Interviewer: The target is bacterial CP12, possibly just one domain of it, with this sequence: MSDIQEKIEQARQEAHAISEEKGATSPDAAAAWDAVEELQAEAAHQRQQKSETEPFFGDYCSENPDAAECLIYDD

The starting design is a 94-residue minibinder: SRRARRARRALREAKERLQRAVERMARRNPRELSPESIREAEQIIELADRPGASFDEVLDRLLDHLQSVLSDEAADQARLRLRSIRRFYRRMLQ

The two are predicted to dock like this:
Amino acid sequence: MSDIQEKIEQARQEAHAISEEKGATSPDAAAAWDAVEELQAEAAHQRQQKSETEPFFGDYCSENPDAAECLIYDD
Amino acid sequence: SRRARRARRALREAKERLQRAVERMARRNPRELSPESIREAEQIIELADRPGASFDEVLDRLLDHLQSVLSDEAADQARLRLRSIRRFYRRMLQ
């Protein structure tokens, strides 16, 4: 298991425990799941650094998935 | 109560966004998302309806499933989409 994957699993276990103790919608639970997400983002960044090609392609929504117009998804 | 109604509405709307996201991923990645993988993703999403369910845990399980079947690039795009849906859910809860 990679070092970052071990950290992700530990953060998941902590987030689950906080959710059980303080409630799934509590601010503490939300913060714990944010920590999981930050580690997931770091894992993605490490995968990109192993690639010798820096990504710079994609349409607007692929590069800006959090943009308001990309969050409204209707096909 | 008013809080409970808001939580049920937030969950319903976030689930709908998750379902649409899986459908879009299936259309964009037909070789990677078999019908079986899509059914499993939908079953994970339905766990959100169980009493006491954590939507954050459902999202985490869904992402883990998608990372197991999608390429790294598609899985990273899925991660970003699920993050956006989590942010939407939190806004609806407020």
């Amino acid at each position: 298991m990679s070092d970052i994957q071990e950290k992700i699993e530990q953060a998941r276990q902590e987030a689950h425990a906080i959710s059980e103790e303080k409630g799934a919608t509590s601010p503490d639970a939300a913060a714990a799941w944010d920590a999981v997400e930050e580690l997931q983002a770091e894992a993605a960044h490490q995968r990109q650094q192993k690639s010798e090609t820096e990504p710079f392609f994609g349409d607007y929504c692929s590069e800006n998935p959090d943009a308001a117009e990309c969050l409204i998804y209707d096909d | 109560s008013r809080r409970a109604r808001r939580a049920r509405r937030a969950l319903r709307e976030a689930k709908e966004r998750l379902q649409r996201a899986v459908e879009r991923m299936a259309r964009r990645n037909p070789r990677e998302l078999s019908p079986e993988s899509i059914r499993e993703a939908e079953q994970i999403i339905e766990l959100a309806d169980r009493p006491g369910a954590s939507f954050d845990e459902v999202l985490d399980r869904l992402l883990d499933h998608l990372q197991s079947v999608l390429s790294d690039e598609a899985a990273d795009q899925a991660r970003l989409r699920l993050r956006s849906i989590r942010r939407f859910y939190r806004r609806m809860l407020q």

Where does it sit on the target?

Designer: On a mostly helical surface around the target's W33, with R12, H16 and R47 supplying basic side chains and D34 and E37 acidic ones. The binder faces it with helices 3 and 4. Every structure and every change in binding here is a computed prediction, not a measurement. Each mutant is compared with the reference, the best design up to that point.

Interviewer: Does R86W reduce binding to the target?

Designer: Yes, the prediction drops sharply. The binder's R86, on helix 4, lies against the target's E37 and forms a salt bridge with it. Tryptophan has no charge to offer that carboxylate, which probably explains why the mutant finds no reliable placement.

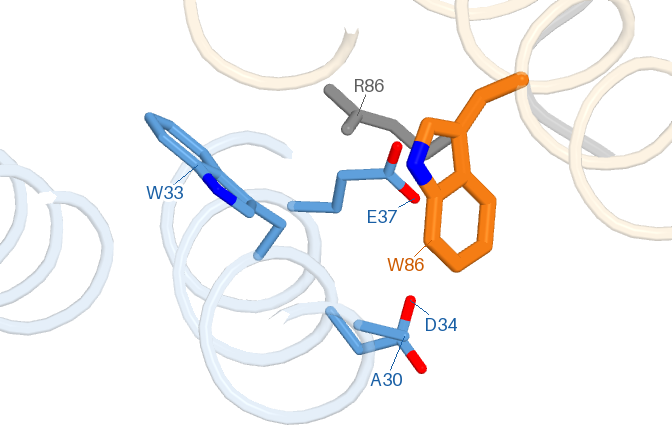
R86W overlaid on the earlier pose near A30, W33, D34 and E37, with the old side chain gray, the new one orange and target residues blue. Only one of the repeated predictions is pictured each time, with dashes for its possible hydrogen bonds; the text goes by what most predictions agree on, which may be fewer bonds.

Interviewer: Does the D56L mutant retain less affinity than the reference?

Designer: Yes, far less is predicted. The binder's D56, on helix 3, rests against the target's W33. Leucine might seem a natural neighbour for an indole ring, yet no convincing complex emerges. Apparently a greasier side chain is not enough here.

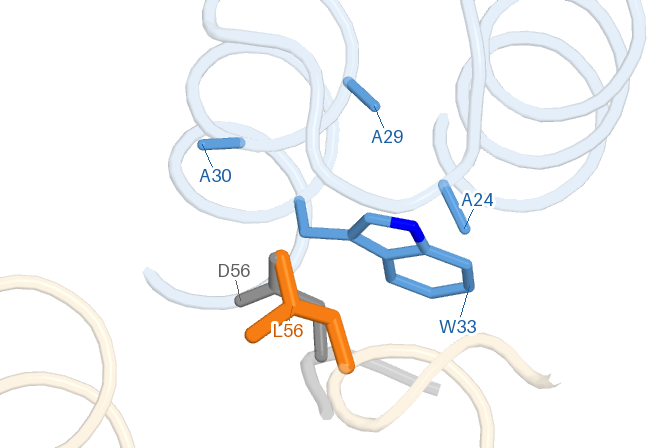
D56L with the target's A24, A29, A30 and W33.

Interviewer: If I introduce R86M, what happens to binding?

Designer: Predicted binding falls steeply, and the pose becomes uncertain. Methionine is long and flexible like arginine but cannot pair with the target's E37. That suggests the missing charge matters more than shape.

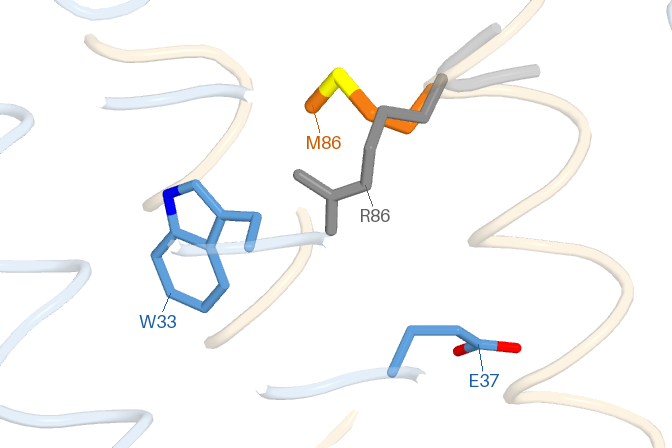
R86M with the target's W33 and E37.

Interviewer: How does R20K+R24Q+R27K+Q67E look for binding?

Designer: Unremarkable, with predicted binding about unchanged. The binder's positions 20, 24 and 27, on helix 1, have no lasting target contact before or after. On helix 3, Q67E gives up a hydrogen bond to the target's Q40, and the pose moves. That bond seems dispensable in this combination. The starting design remains the reference.

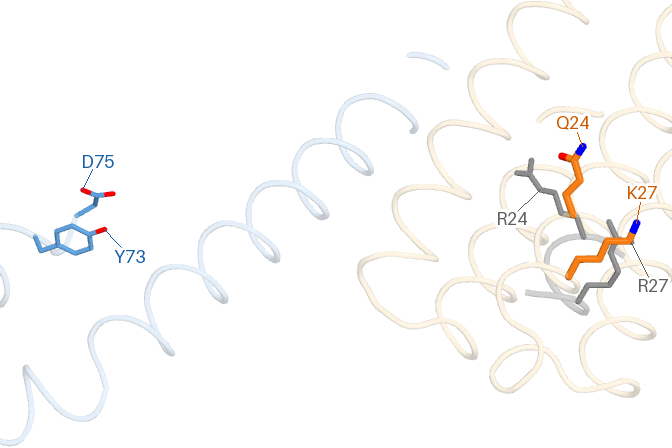
R24Q and R27K with the target's Y73 and D75.

Interviewer: Suppose D56F were introduced. What would happen to binding?

Designer: It would likely improve. Where the binder's aspartate touches only the target's W33, phenylalanine covers A30 too, and a flat ring plausibly suits that nonpolar patch. The binder also resettles: its R79 gains a salt bridge to the target's E37 and its R86 reaches D34, while hydrogen bonds from its E57 to H16 and its R90 to the A30 backbone disappear. This mutant becomes the reference.

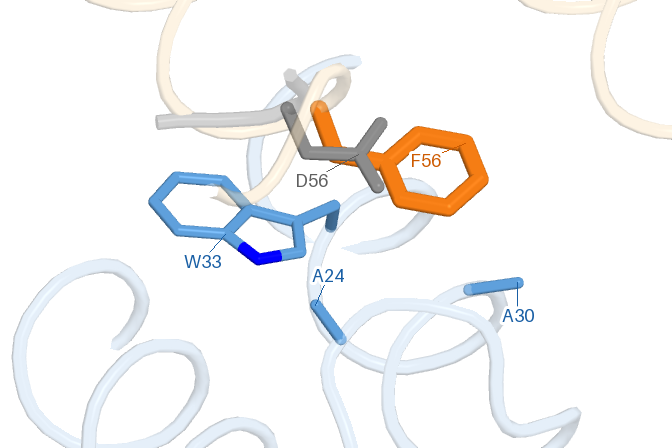
D56F with the target's A24, A30 and W33.

Interviewer: Does F56I reduce binding?

Designer: Yes, greatly, by the prediction. The ring's packing against the target's A30 and W33 gives way to no dependable pose at all. With leucine also faring badly, I infer that branched aliphatic side chains fit this spot poorly, whereas an aromatic face fits well.

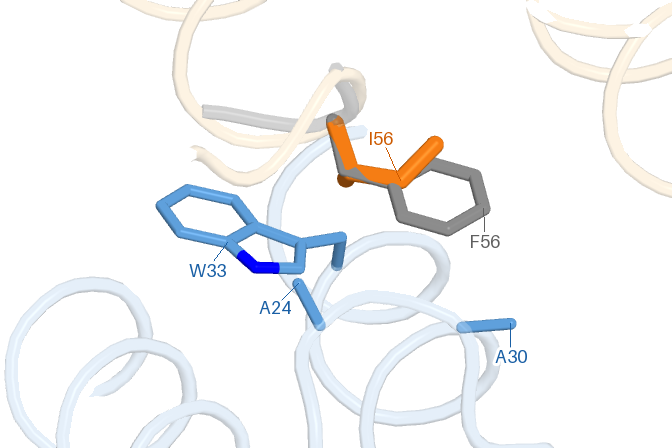
F56I overlaid on the earlier pose, with the target's A24, A30 and W33.

Interviewer: Does the R83H mutant retain less affinity than the reference?

Designer: Yes, its computed affinity is much lower. In the reference, R83 on binder helix 4 leans on the target's E37 and pairs with its charge. Histidine is shorter and mostly neutral, so it probably cannot do that job, and the complex is no longer well defined.

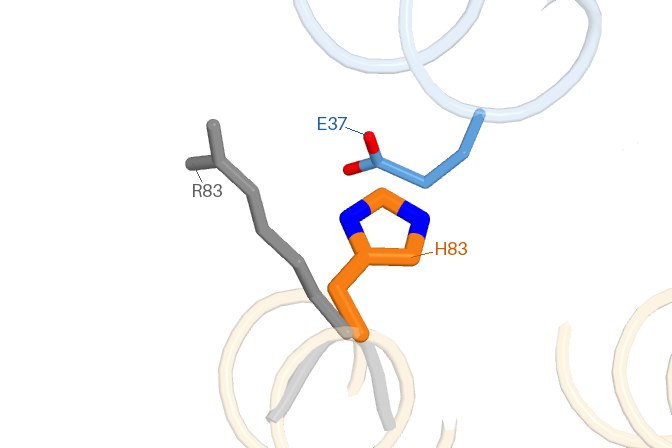
R83H overlaid on the earlier pose, with the target's E37.

Interviewer: I'm planning to introduce R86S. What happens to binding?

Designer: Expected binding decreases heavily, with no clear docking position. The binder's R86 now bridges both D34 and E37 on the target, and serine has neither the reach nor the charge. Large, flexible and small neutral replacements all do poorly, which points to a need for a long positive side chain.

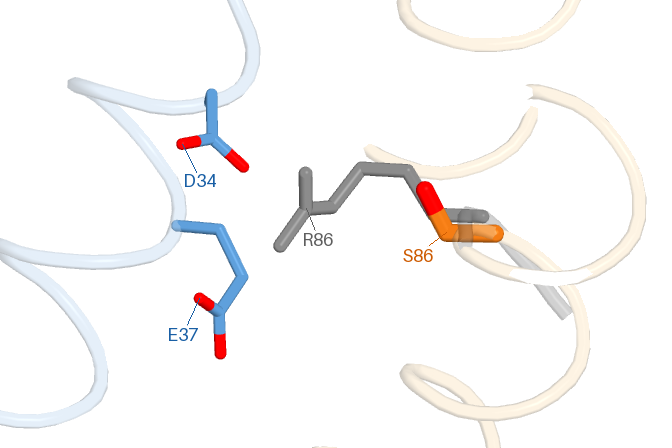
R86S overlaid on the earlier pose, with the target's D34 and E37.

Interviewer: How does G52I+E57M+R79M+R83G look?

Designer: Poor; predicted binding deteriorates badly and no trustworthy pose remains. The binder's G52 is a loop residue without a steady partner, and its E57 rests on the target's H16 and W33. Its R79 and R83 both pair with the target's E37, and R79 also lies across Q40 and A41. Removing those positive charges is a plausible cause, but no single mutation can be blamed.

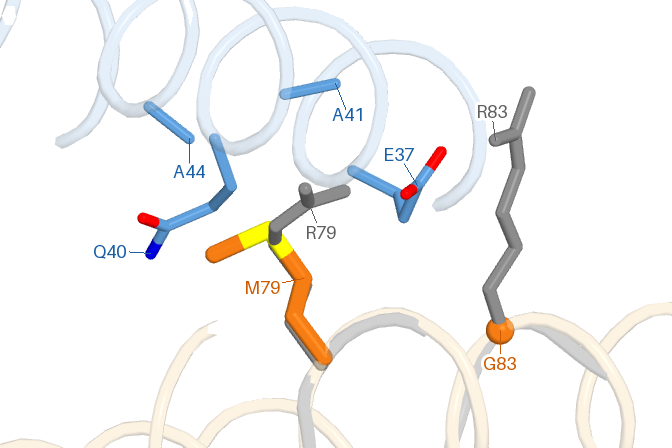
R79M and R83G overlaid on the earlier pose, with the target's E37, Q40, A41 and A44.

Interviewer: Suppose we made S54D. What would binding do?

Designer: It would probably weaken a great deal. The binder's S54, in the loop before helix 3, only grazes the target's A24 and W33. Aspartate sits against A24 and hydrogen-bonds to S19 and W33, but the pose moves and the binder's R83 loses its salt bridge to E37. The contacts don't clearly account for so large a drop, and new hydrogen bonds evidently guarantee nothing.

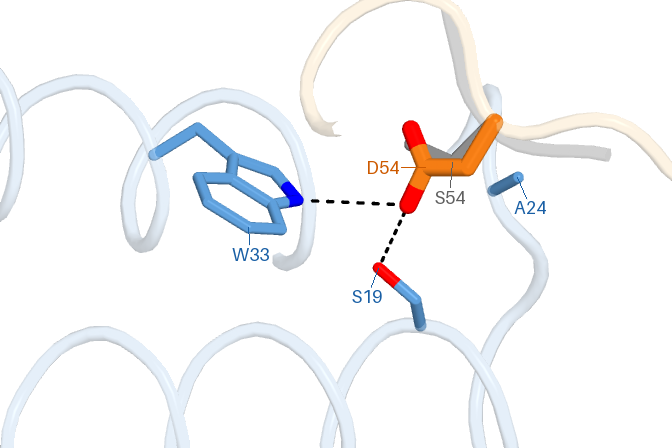
S54D with the target's S19, A24 and W33.

Interviewer: Does A7E reduce binding?

Designer: No, it increases predicted binding. The binder's A7, on helix 1, makes no regular contact. The longer glutamate reaches T25 in a target loop, nestling against it and forming a hydrogen bond, which likely adds an anchor at the edge of the site. The binder's D76 also gains a hydrogen bond to the target's Q48. The reference now carries D56F+A7E.

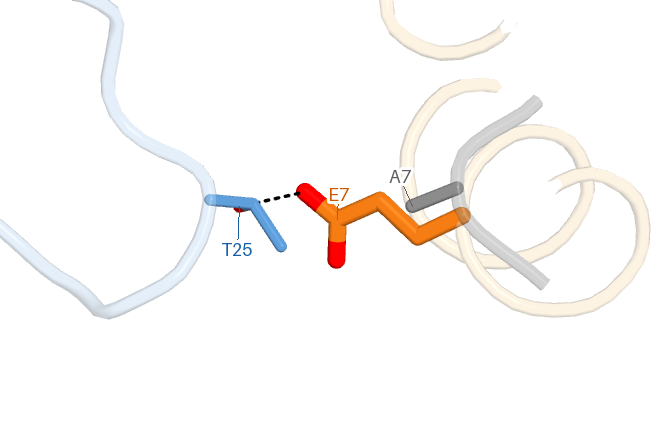
A7E with the target's T25.

Interviewer: Does the E57D mutant retain less affinity than the reference?

Designer: No, it is predicted to retain about the same. The shorter acid on binder helix 3 still lies against the target's H16 and W33, so either length seems to serve. The bond from the binder's D76 to Q48 vanishes at no evident cost. The reference stays as it is.

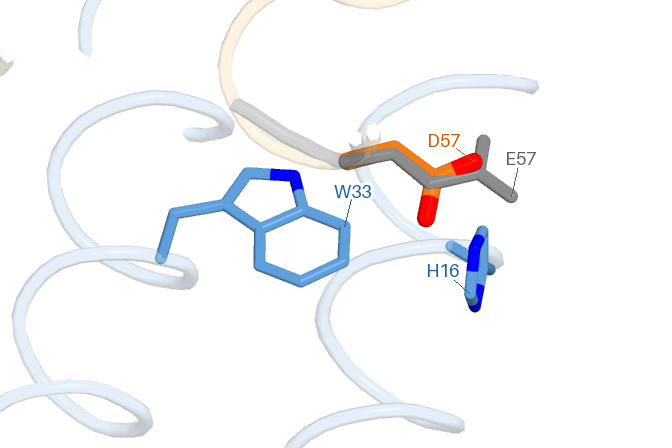
E57D with the target's H16 and W33, the old binder overlaid on the new pose.

Interviewer: What happens to binding if I introduce P30G+S54D+E57D+V58I?

Designer: Predicted binding increases, and this becomes the reference. The pose adjusts so that the binder's D54 rests on the target's A24, while its D57 hydrogen-bonds to H16 and stays against W33. The bond between D76 and the target's Q48 is lost. The binder's positions 30, in a loop, and 58, on helix 3, have no persistent contact either way. Alone, S54D is very unfavorable in the earlier background and E57D is neutral, so context appears to matter, and the credit goes to the set.

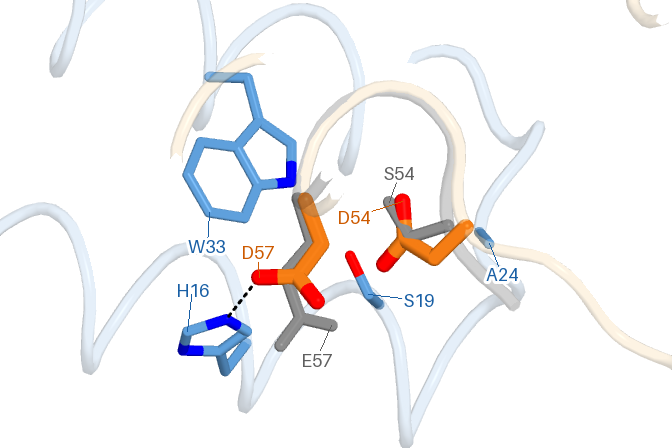
E57D and S54D with the target's H16, S19, A24 and W33, the old binder overlaid on the new pose.

Interviewer: How does F88W look for binding?

Designer: Much the same as the reference, in the prediction. Neither ring at this position on binder helix 4 holds on to the target. The pose shifts and the binder's D54 picks up a hydrogen bond to the target's S19, without clear benefit, so the mutation is not kept.

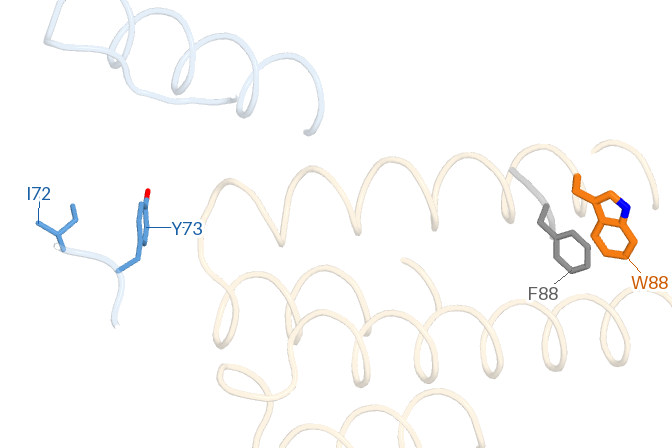
F88W with the target's I72 and Y73.

Interviewer: Suppose D54W were introduced. What then?

Designer: Binding would probably weaken drastically, and the model cannot place the binder with confidence. The binder's D54 sits right against the target's A24. An indole may simply be too bulky for a loop position that otherwise holds serine or aspartate.

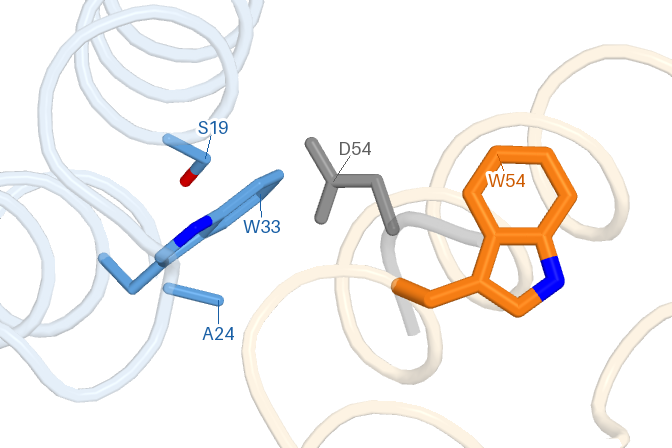
D54W with the target's S19, A24 and W33.

Interviewer: Does D64R+R87K+R90M+L93K reduce binding?

Designer: Yes, predicted binding is far weaker. On binder helix 3, D64R replaces a salt bridge to the target's R12 with positive charge beside positive charge. On helix 4, R90M keeps contact with the target's A30 but drops the salt bridge to D34, and L93K trades packing on T25 for a hydrogen bond to its backbone. Position 87 stays unengaged. As the pose moves, the binder's E7 leaves T25 and its D57 leaves W33. The spoiled charge pairs are likely culprits, though these mutations cannot be separated.

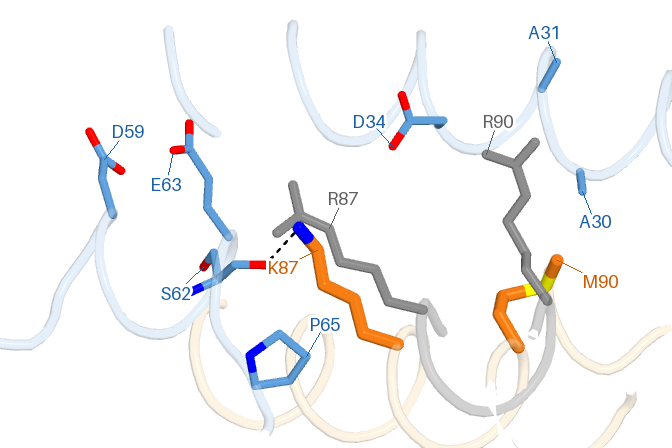
R90M and R87K with target residues including A30, A31 and D34.

Interviewer: Does the R79H mutant retain less affinity than the reference?

Designer: Yes, much less is expected, and no stable placement is found. The binder's R79, on helix 4, stretches over the target's Q40 and A41 and pairs with E37. As at position 83, histidine probably lacks the necessary length and charge.

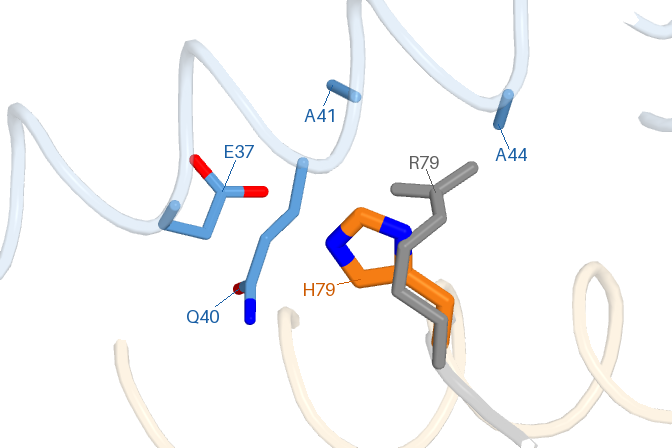
R79H with the target's E37, Q40, A41 and A44.

Interviewer: And if I introduce R81Q, what happens to binding?

Designer: Predicted binding stays put, so the reference stands. Position 81 is also on binder helix 4, but neither arginine nor glutamine there engages the target. The binder's R83 loses its salt bridge to E37 without apparent penalty, so that bridge alone may not explain why R83 is so sensitive to replacement.

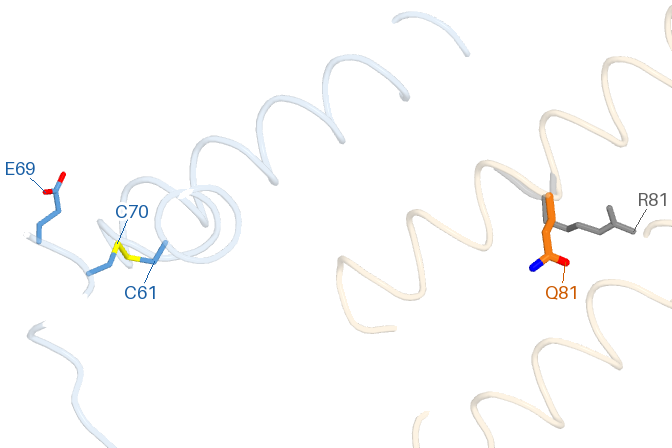
R81Q with the target's C61, E69 and C70.

Interviewer: Which design comes out best overall?

Designer: The one carrying A7E+P30G+S54D+D56F+E57D+V58I. It has a confidently modelled interface and is predicted to bind far better than the start: SRRARRERRALREAKERLQRAVERMARRNGRELSPESIREAEQIIELADRPGADFFDILDRLLDHLQSVLSDEAADQARLRLRSIRRFYRRMLQ

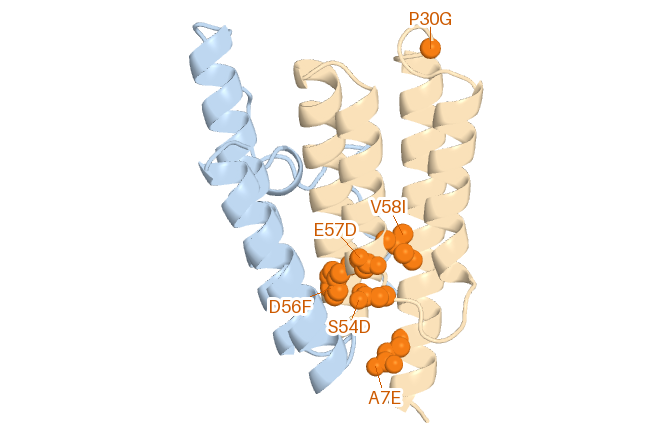
The whole final complex, with the target pale blue, the binder pale orange and side chains that differ from the start as orange spheres.

Interviewer: So what does this target want from a binder?

Designer: The predictions favor long positive side chains facing the target's acidic D34 and E37. Arginines at binder positions 79, 83 and 86 have the strongest support, with R90 alongside. They also favor an aromatic ring at 56 against the target's A30 and W33, and glutamate at 7 reaching T25.

Around that core, the best model matches the target's basic residues with acids: the binder's D57 meets H16, its D60 and D64 meet R12, and its D76 meets R47. The binder's L63 and L93 add packing on Q40 and T25. Most of these positions are not changed individually, so their importance is less certain.

The predictions argue against neutral replacements for the central arginines, leucine or isoleucine at 56, tryptophan at 54 and, more tentatively, positive charge near the target's R12. Aspartate at 54 is favored only together with its companion mutations, and the changes at 81 and 88, which lack steady target contacts, make little difference.